Mutating a minibinder against a Micrococcus SRPBCC family protein

A tryptophan lay on an exposed strand of the target, an SRPBCC family protein from Micrococcus, and that strand formed the binding site together with a nearby helix. All structures and outcomes here were computed, with effects on binding predicted from scores given to modelled interfaces and never measured.

Target sequence, possibly one domain of the protein: MSTDQTPADITPPTHEILPLVTLAVEHVFDTLTRQPVFEPTVLAVTDEGRQGMWTLPDLVPERAAGAVGEIQPMPERAVAVFDGEIQTPQGPRPAVVVEAFDAAAVTSTRLVFRYVPGIPGTDMTGRIEGEPILVANGHNPLFGQVRD

Starting binder, 70 residues: MKSSVFDLIEFLKEKGFKDIEPFEYRRKGDRLRWRIEFSYDRDGKEVWFFLEFPPDYEFSFDFIKRFVRL

Here is the predicted structure of the unmutated complex.
């Protein structure tokens, strides 16, 4: 039984976007086994048979909605993914930040996945530590748009 | 460093992808980028893919397999 003890009423991402979210997080861990830096990345899919990946080195989470809104043709689902940190009482901890955008949802959802880093140059990849954290809802440029 | 655009193209050919169009361009500020466009026929419909990345980007072919199956 779920309780109302959480302090925020944050709408979770749609079920349909979860495979894309999972792929984005695993892409971060996979990339970091070979490179020291993960460049911000957008993944998008359309119902019209087009799928894309963009590496956007200057993207920050606050501009993810703008970047997604400029994609043509407009996607049905998109994620922007970042390698970053979350502040904890014990100091900053590594975390993957995902901004999830689904045309079926009114708002976007920001998810944070704390992780244990892998060991560079080995087969030890990063792994998620604990439950994902729902952090915020935001502007979703995909909602309410007519798609041909 | 490890995987090249050439290796990615060969992988795509081996897996039956079509219309593989690699090209490079420089972003403003002299950042070189690769873009690879390719397609696959699925149930009589052509599905198009593109990847845009820096030249030293290293691919996991497991990632590519999962990306194209979305």
């Amino acid at each position: 039984m779920s309780t109302d003890q959480t302090p925020a009423d944050i709408t979770p991402p749609t079920h349909e976007i979860l495979p894309l979210v999972t792929l984005a997080v695993e892409h971060v861990f996979d990339t970091l086994t070979r490179q020291p830096v993960f460049e911000p990345t957008v993944l998008a899919v359309t119902d019209e048979g087009r799928q894309g990946m963009w590496t956007l080195p200057d993207l920050v989470p606050e501009r993810a909605a703008g970047a997604v809104g400029e994609i043509q043709p407009m996607p049905e689902r998109a994620v922007a993914v970042f390698d970053g940190e979350i502040q904890t009482p014990q100091g900053p901890r590594p975390a993957v930040v995902v901004e999830a955008f689904d045309a079926a949802a009114v708002t976007s959802t920001r998810l944070v996945f704390r992780y244990v880093p892998g060991i560079p140059g080995t087969d030890m990849t990063g792994r998620i530590e604990g439950e994902p954290i729902l952090v915020a809802n935001g502007h979703n440029p995909l909602f309410g748009q007519v798609r041909d | 460093m490890k995987s090249s655009v050439f290796d990615l193209i060969e992988f795509l050919k081996e897996k039956g992808f079509k219309d593989i169009e690699p090209f490079e361009y420089r972003r403003k500020g002299d950042r070189l980028r690769w873009r690879i466009e390719f397609s696959y026929d699925r149930d009589g419909k052509e599905v198009w893919f593109f990847l845009e990345f820096p030249p030293d980007y290293e691919f996991s072919f497991d990632f590519i397999k999962r990306f194209v199956r979305l």

In the starting model, the binder's third strand paired with the target strand running from G49 to T55, which carried the tryptophan, W54. The binder's second helix and tail laid F63, F67 and L70 against the target around L23. Each trial made one mutation in the incumbent, the best design up to that point.

Trial 1 changed F to M at position 49, in the binder's third strand, and gave a far better predicted binder. The phenylalanine had rested against target Q51, whereas methionine reached G52 as well. Its flexible chain may have fitted more easily beside the paired strands than a rigid ring. Elsewhere, binder E37 gained a salt bridge to target R50, and binder Y40 and R42 gained hydrogen bonds, while L51 and F67 lost some packing. This variant became the incumbent.

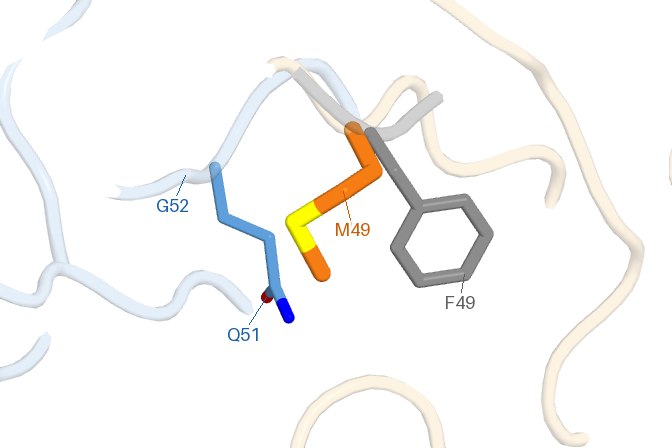
F to M at position 49 beside target Q51 and G52, with the old side chain gray, the new one orange and target residues blue. Each close-up shows one of several predicted models, with close polar atoms joined by dashes; some don't hold up in repeat predictions, and the text doesn't count them.

In trial 2, F to A at position 53 was predicted to be neutral. Both side chains, at the end of the third strand, only grazed target M53 and T55. Small losses nearby, including the packing of binder P54 on target T55, carried no evident cost, so the ring seemed dispensable. The incumbent stayed.

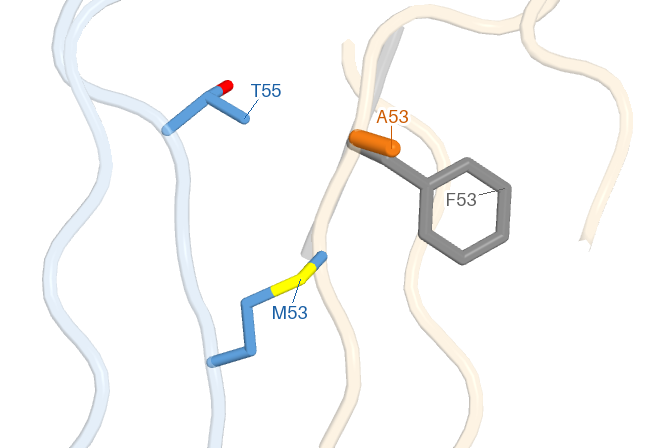
F to A at position 53, with target M53 and T55.

Trial 3, R to K at position 42 in the second strand, left the design about as likely to bind, by the model. Lysine kept the hydrogen bonds to target Q51 and the T46 backbone, dropping the one to the D47 backbone. Either long, positively charged donor apparently served, and arginine was retained.

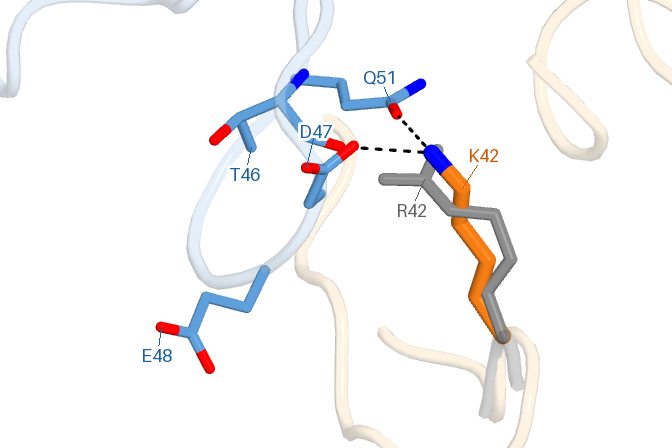
R to K at position 42, with target T46, D47, E48 and Q51.

With L to S at position 51, trial 4 was far inferior by the score and was discarded. This third-strand leucine had made only glancing contact with target M53, yet the serine variant could not be placed on the target with confidence. The leucine may have supported the binder's own hydrophobic core, which a small polar residue would do poorly.

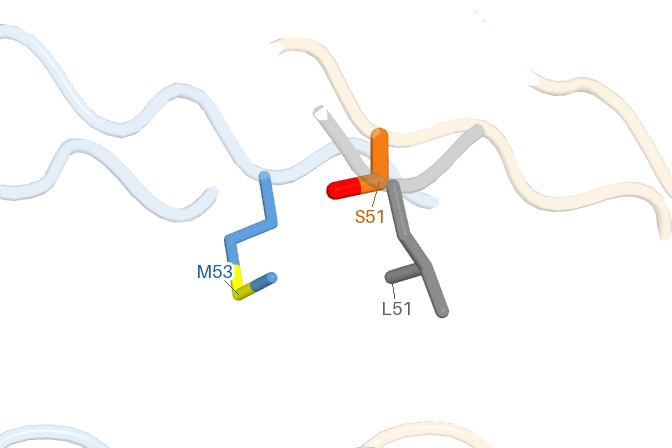
L to S at position 51, with target M53.

Trial 5 introduced R to D at position 27, in the first strand, and the mutation was predicted to be beneficial. Arginine had brushed target L56, and aspartate made no consistent contact. Binder R33 gained a hydrogen bond to the target T55 backbone, while binder Y40 lost its bond to target Q51 and binder W48 came off target R50. These shifts did not clearly explain the gain, which may have been indirect. The variant took over as incumbent.

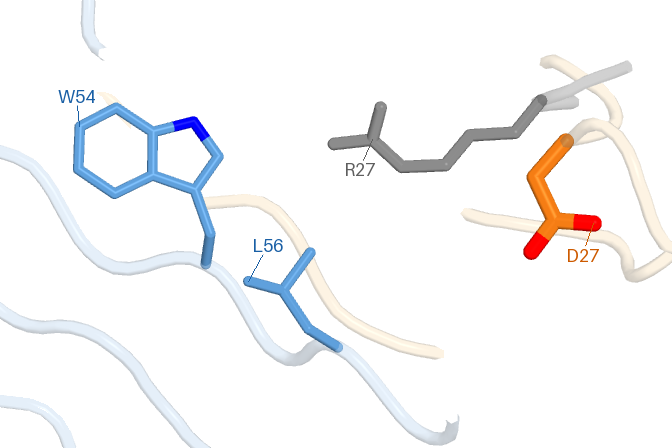
R to D at position 27, with target W54 and L56.

For trial 6, E to V at position 52 produced neither a better nor a poorer predicted binder. Like glutamate, valine paired through its backbone with target M53 and T55 and lay against W54. The hydrogen bonds of this third-strand position needed only main-chain atoms, which probably explained why the charge could go. The incumbent kept its glutamate.

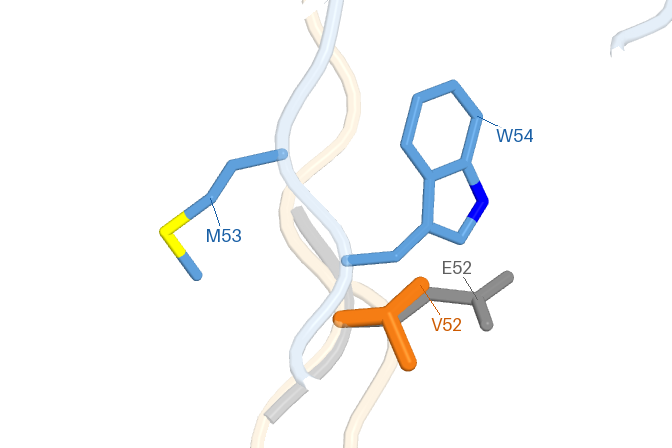
E to V at position 52, with target M53 and W54.

In trial 7, F to V at position 67 made the design much less likely to bind, by the model. From the second helix, phenylalanine had reached into a largely nonpolar patch formed by target L23, L43, V45, G52 and M53. No reliable pose emerged with valine, which was probably too short to fill that space and is also less suited to a helix. The mutation was dropped.

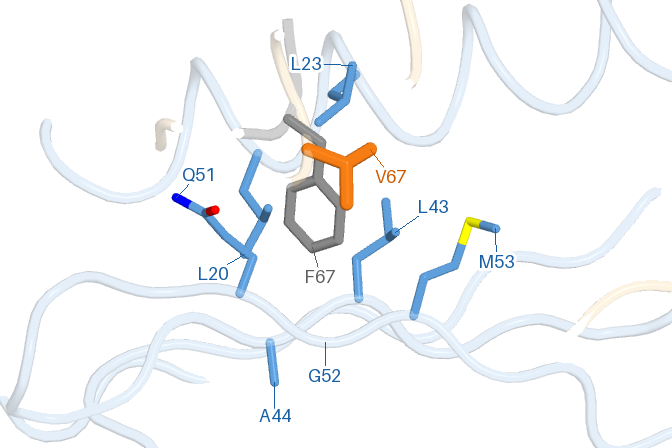
F to V at position 67, with target residues including L23, L43, G52 and M53.

Trial 8 tested Y to L at position 40, in the second strand, and yielded a far poorer predicted binder. Tyrosine had only skimmed target Q51, and leucine had no lasting contact. Binder E52 lost a backbone hydrogen bond to target T55, and binder Y57 came away from target H27. Such distant changes suggested that the tyrosine helped hold the binder in shape, and it was kept.

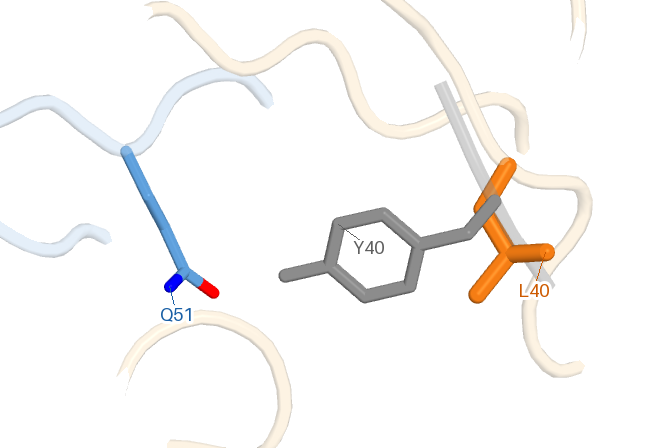
Y to L at position 40, with target Q51.

The mutation in trial 9, L to Q at position 51, was predicted to be strongly deleterious and was rejected. Glutamine actually sat more closely against target M53 than leucine had, but binder Y57 and F59 lost their packing on target H27 and M53, respectively. Together with the serine result, this suggested that the position needed a nonpolar side chain more than it needed direct contact.

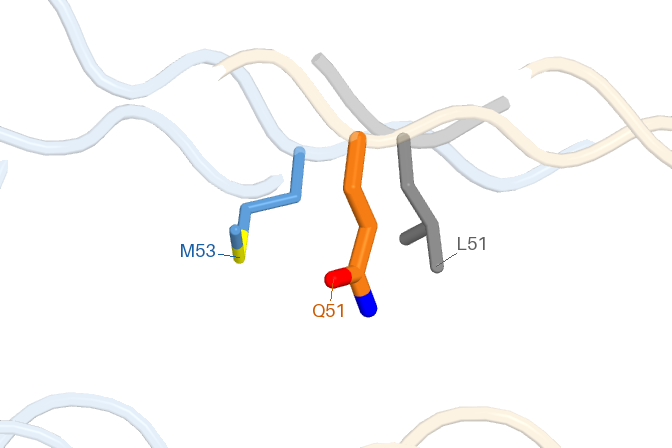
L to Q at position 51, with target M53.

Trial 10 placed L to Y at position 70, the binder's C terminus, and was far inferior by the score. Leucine had nestled against target L20 and L23. Tyrosine touched target P19, L20 and V45 and hydrogen-bonded to R77 and the E16 backbone, but it left L23, and binder Y57 lost its packing on target H27. The added bonds apparently could not replace a compact hydrophobic fit, so leucine remained.

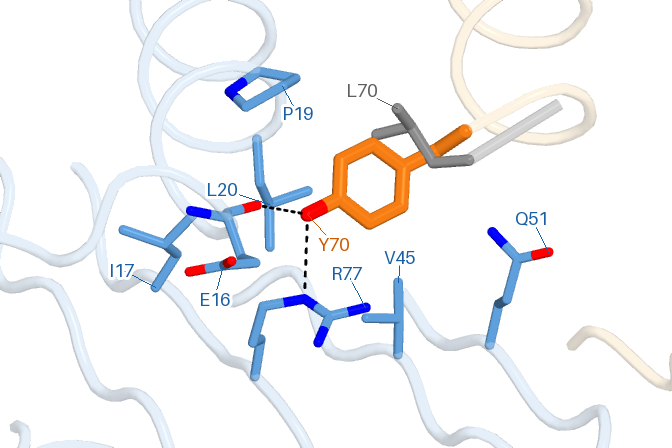
L to Y at position 70, with target residues including E16, P19, L20, V45 and R77.

In trial 11, L to R at position 70 gave a much poorer predicted binder, also set aside. The model found no dependable placement for the variant, so its contacts could not be read. A charged group would be a poor partner for target L20 and L23, and arginine, like tyrosine, was both larger and more polar than the leucine it replaced.

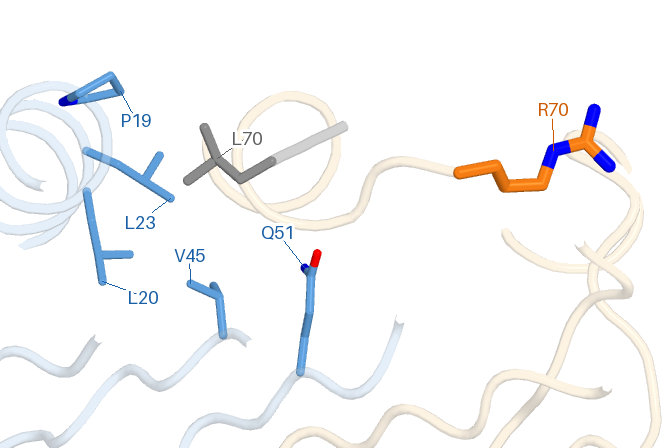
L to R at position 70, with the variant laid onto the earlier design's pose near target P19, L20, L23, V45 and Q51.

Trial 12 made the mutation F to W at position 67, which left the design far less likely to bind, by the model. Tryptophan covered the same target patch and added packing on Q51, but the backbone hydrogen bond to Q51 disappeared. Binder R42 also lost its bond to that residue, and binder R66 came off target L23. With valine seemingly too small and tryptophan too bulky, the site appeared sized for phenylalanine, which stayed.

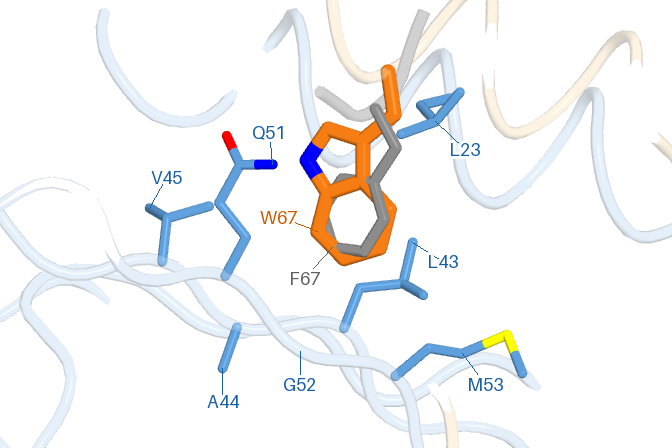
F to W at position 67, with target residues including L23, L43, V45, Q51 and M53.

With F to L at position 50, trial 13 was superior by the score. The backbone of this third-strand residue remained paired with target Q51 and M53. Leucine also packed against target W54, which phenylalanine had not done in the incumbent, and binder W48 regained contact with target R50. The smaller side chain may have let the neighbouring strands settle together more comfortably. This became the new incumbent.

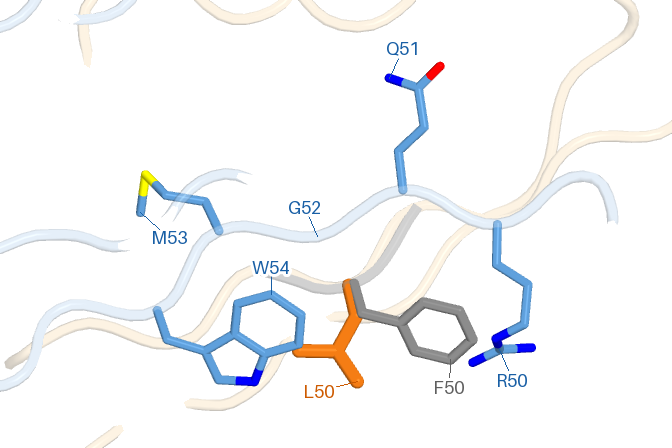
F to L at position 50, with the target strand from R50 to W54.

Trial 14, W to Y at position 48, was predicted to be neutral and was not adopted. Tyrosine preserved the third strand's backbone pairing with target G49 and Q51 and leaned on R50 as tryptophan had. Either aromatic ring seemed an adequate surface for the arginine.

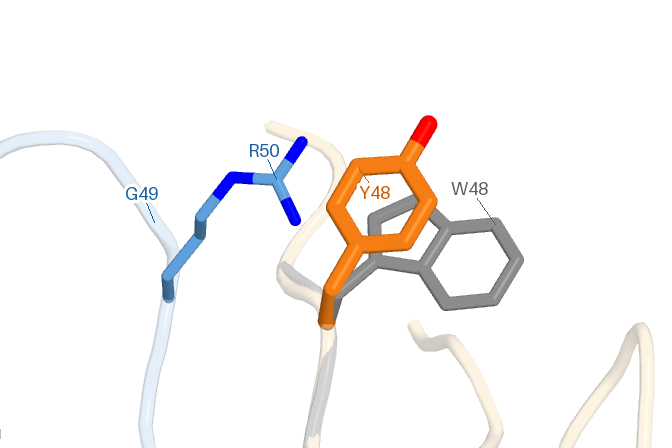
W to Y at position 48, with target G49 and R50.

In trial 15, E to Y at position 46 came out about level with the incumbent by the score. Glutamate, early in the third strand, had scarcely met target G49, and tyrosine merely grazed E48 and G49. Binder V47 and Y57 picked up packing on target Q51 and M53, respectively, without evident benefit. The position seemed too peripheral to matter much, and the incumbent stood.

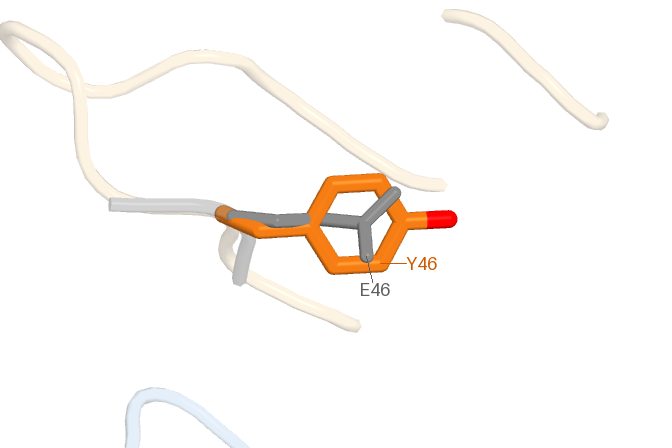
E to Y at position 46, with no target residue close enough to be drawn.

Trial 16 applied M to F at position 49, restoring the starting residue, and was predicted to be deleterious. Both side chains lay on target Q51. Binder L51, F67 and L70 gained packing, but binder R42 and E58 lost hydrogen bonds to target Q51 and Q35, and binder F63 left target L43. As in trial 1, the flexible chain appeared to suit the surrounding interface better than the ring. Methionine was kept.

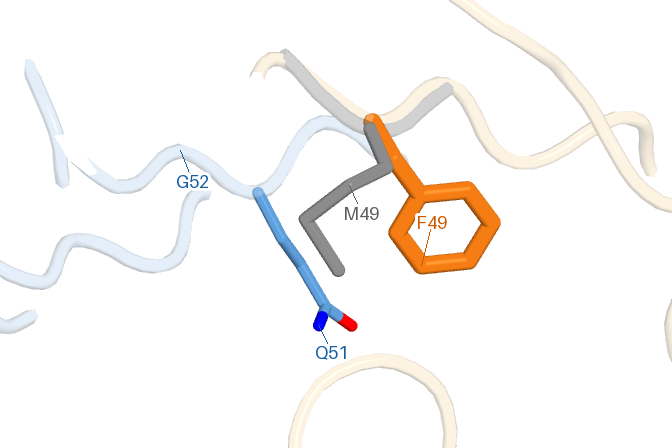
M to F at position 49, with target Q51 and G52.

For trial 17, Y to K at position 40 resulted in a far poorer predicted binder. Lysine made no stable target contact, and binder R42 lost its hydrogen bond to target Q51, although binder L51 and Y57 gained packing on target M53. The contacts explained little of so large a drop. Since neither leucine nor lysine could substitute, the aromatic ring may have had a structural role, and it was retained.

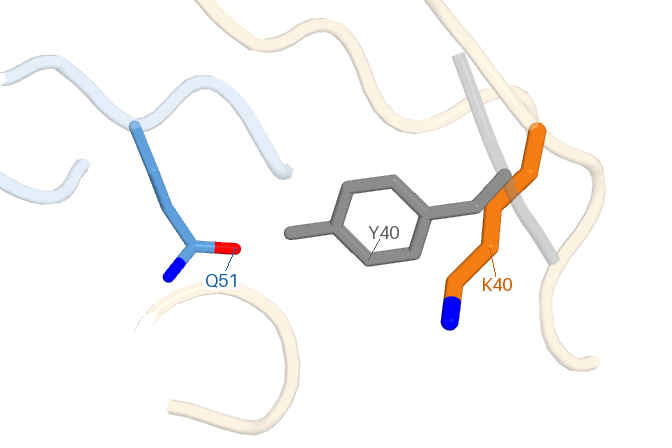
Y to K at position 40, with target Q51.

Trial 18 changed F to R at position 53 and was markedly inferior by the score. Where phenylalanine had only grazed the target, arginine hydrogen-bonded to T31 and pressed on M53. Binder E52 and R33 lost their hydrogen bonds to the target T55 backbone, while new contacts appeared at the strand's opposite end. Alanine had been tolerated here, so the likely trouble was a long, charged side chain disturbing the strand pairing. The incumbent was unchanged.

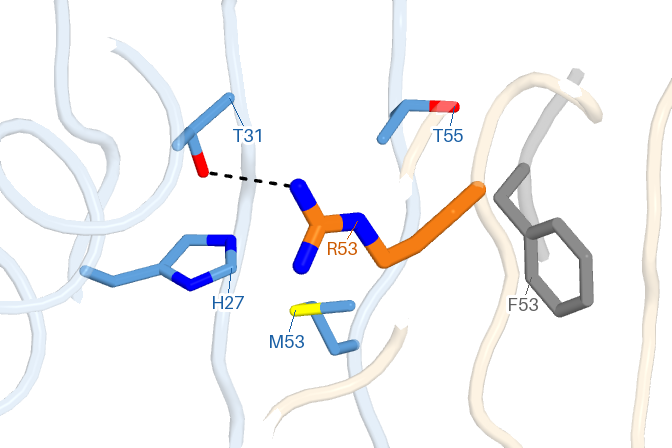
F to R at position 53, with target H27, T31, M53 and T55.

The best design overall was the one from trial 13, carrying R to D at position 27, F to M at position 49 and F to L at position 50. It was a far better predicted binder than the starting design, and its interface was modelled with confidence.

Final binder sequence: MKSSVFDLIEFLKEKGFKDIEPFEYRDKGDRLRWRIEFSYDRDGKEVWMLLEFPPDYEFSFDFIKRFVRL

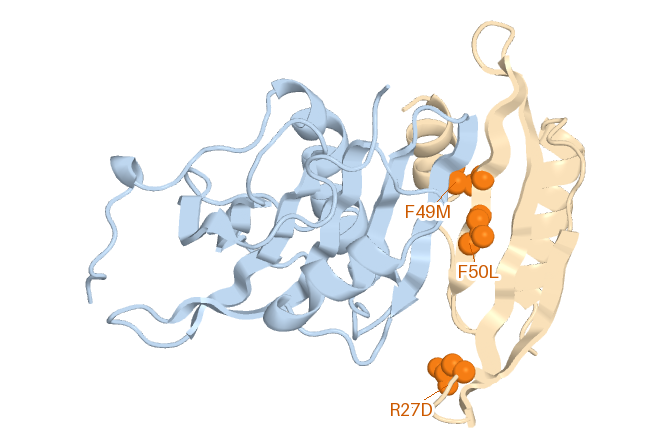
The whole final complex, with the target pale blue, the binder pale orange and the side chains that differ from the start as orange spheres.

Taken together, the predictions favored a binder that paired its backbone with target G49, Q51, M53 and T55 through positions 48, 50 and 52. Position 48 accepted tryptophan or tyrosine against target R50, and position 52 accepted glutamate or valine. Methionine at 49 and leucine at 50 were each preferred to phenylalanine. Around this strand, arginine or lysine served at 42 and aspartate was preferred to arginine at 27. Binder F63 on the nonpolar surface and the salt bridges from binder R33 and R66 to target E39 and E26 were present in both the starting and final models, but were not tested by mutation.

The predictions also favored closely fitted hydrophobic side chains around target L20, L23 and L43: phenylalanine at binder position 67 and leucine at 70. Binder L51 and Y40 were worth preserving despite their slight contact with the target. The changes to avoid were a smaller or bulkier residue at 67, a larger and more polar one at 70, a polar one at 51, loss of the tyrosine at 40, and arginine at 53. In these models, new contacts were of little use when they came with disruption of the strand pairing or the hydrophobic fit.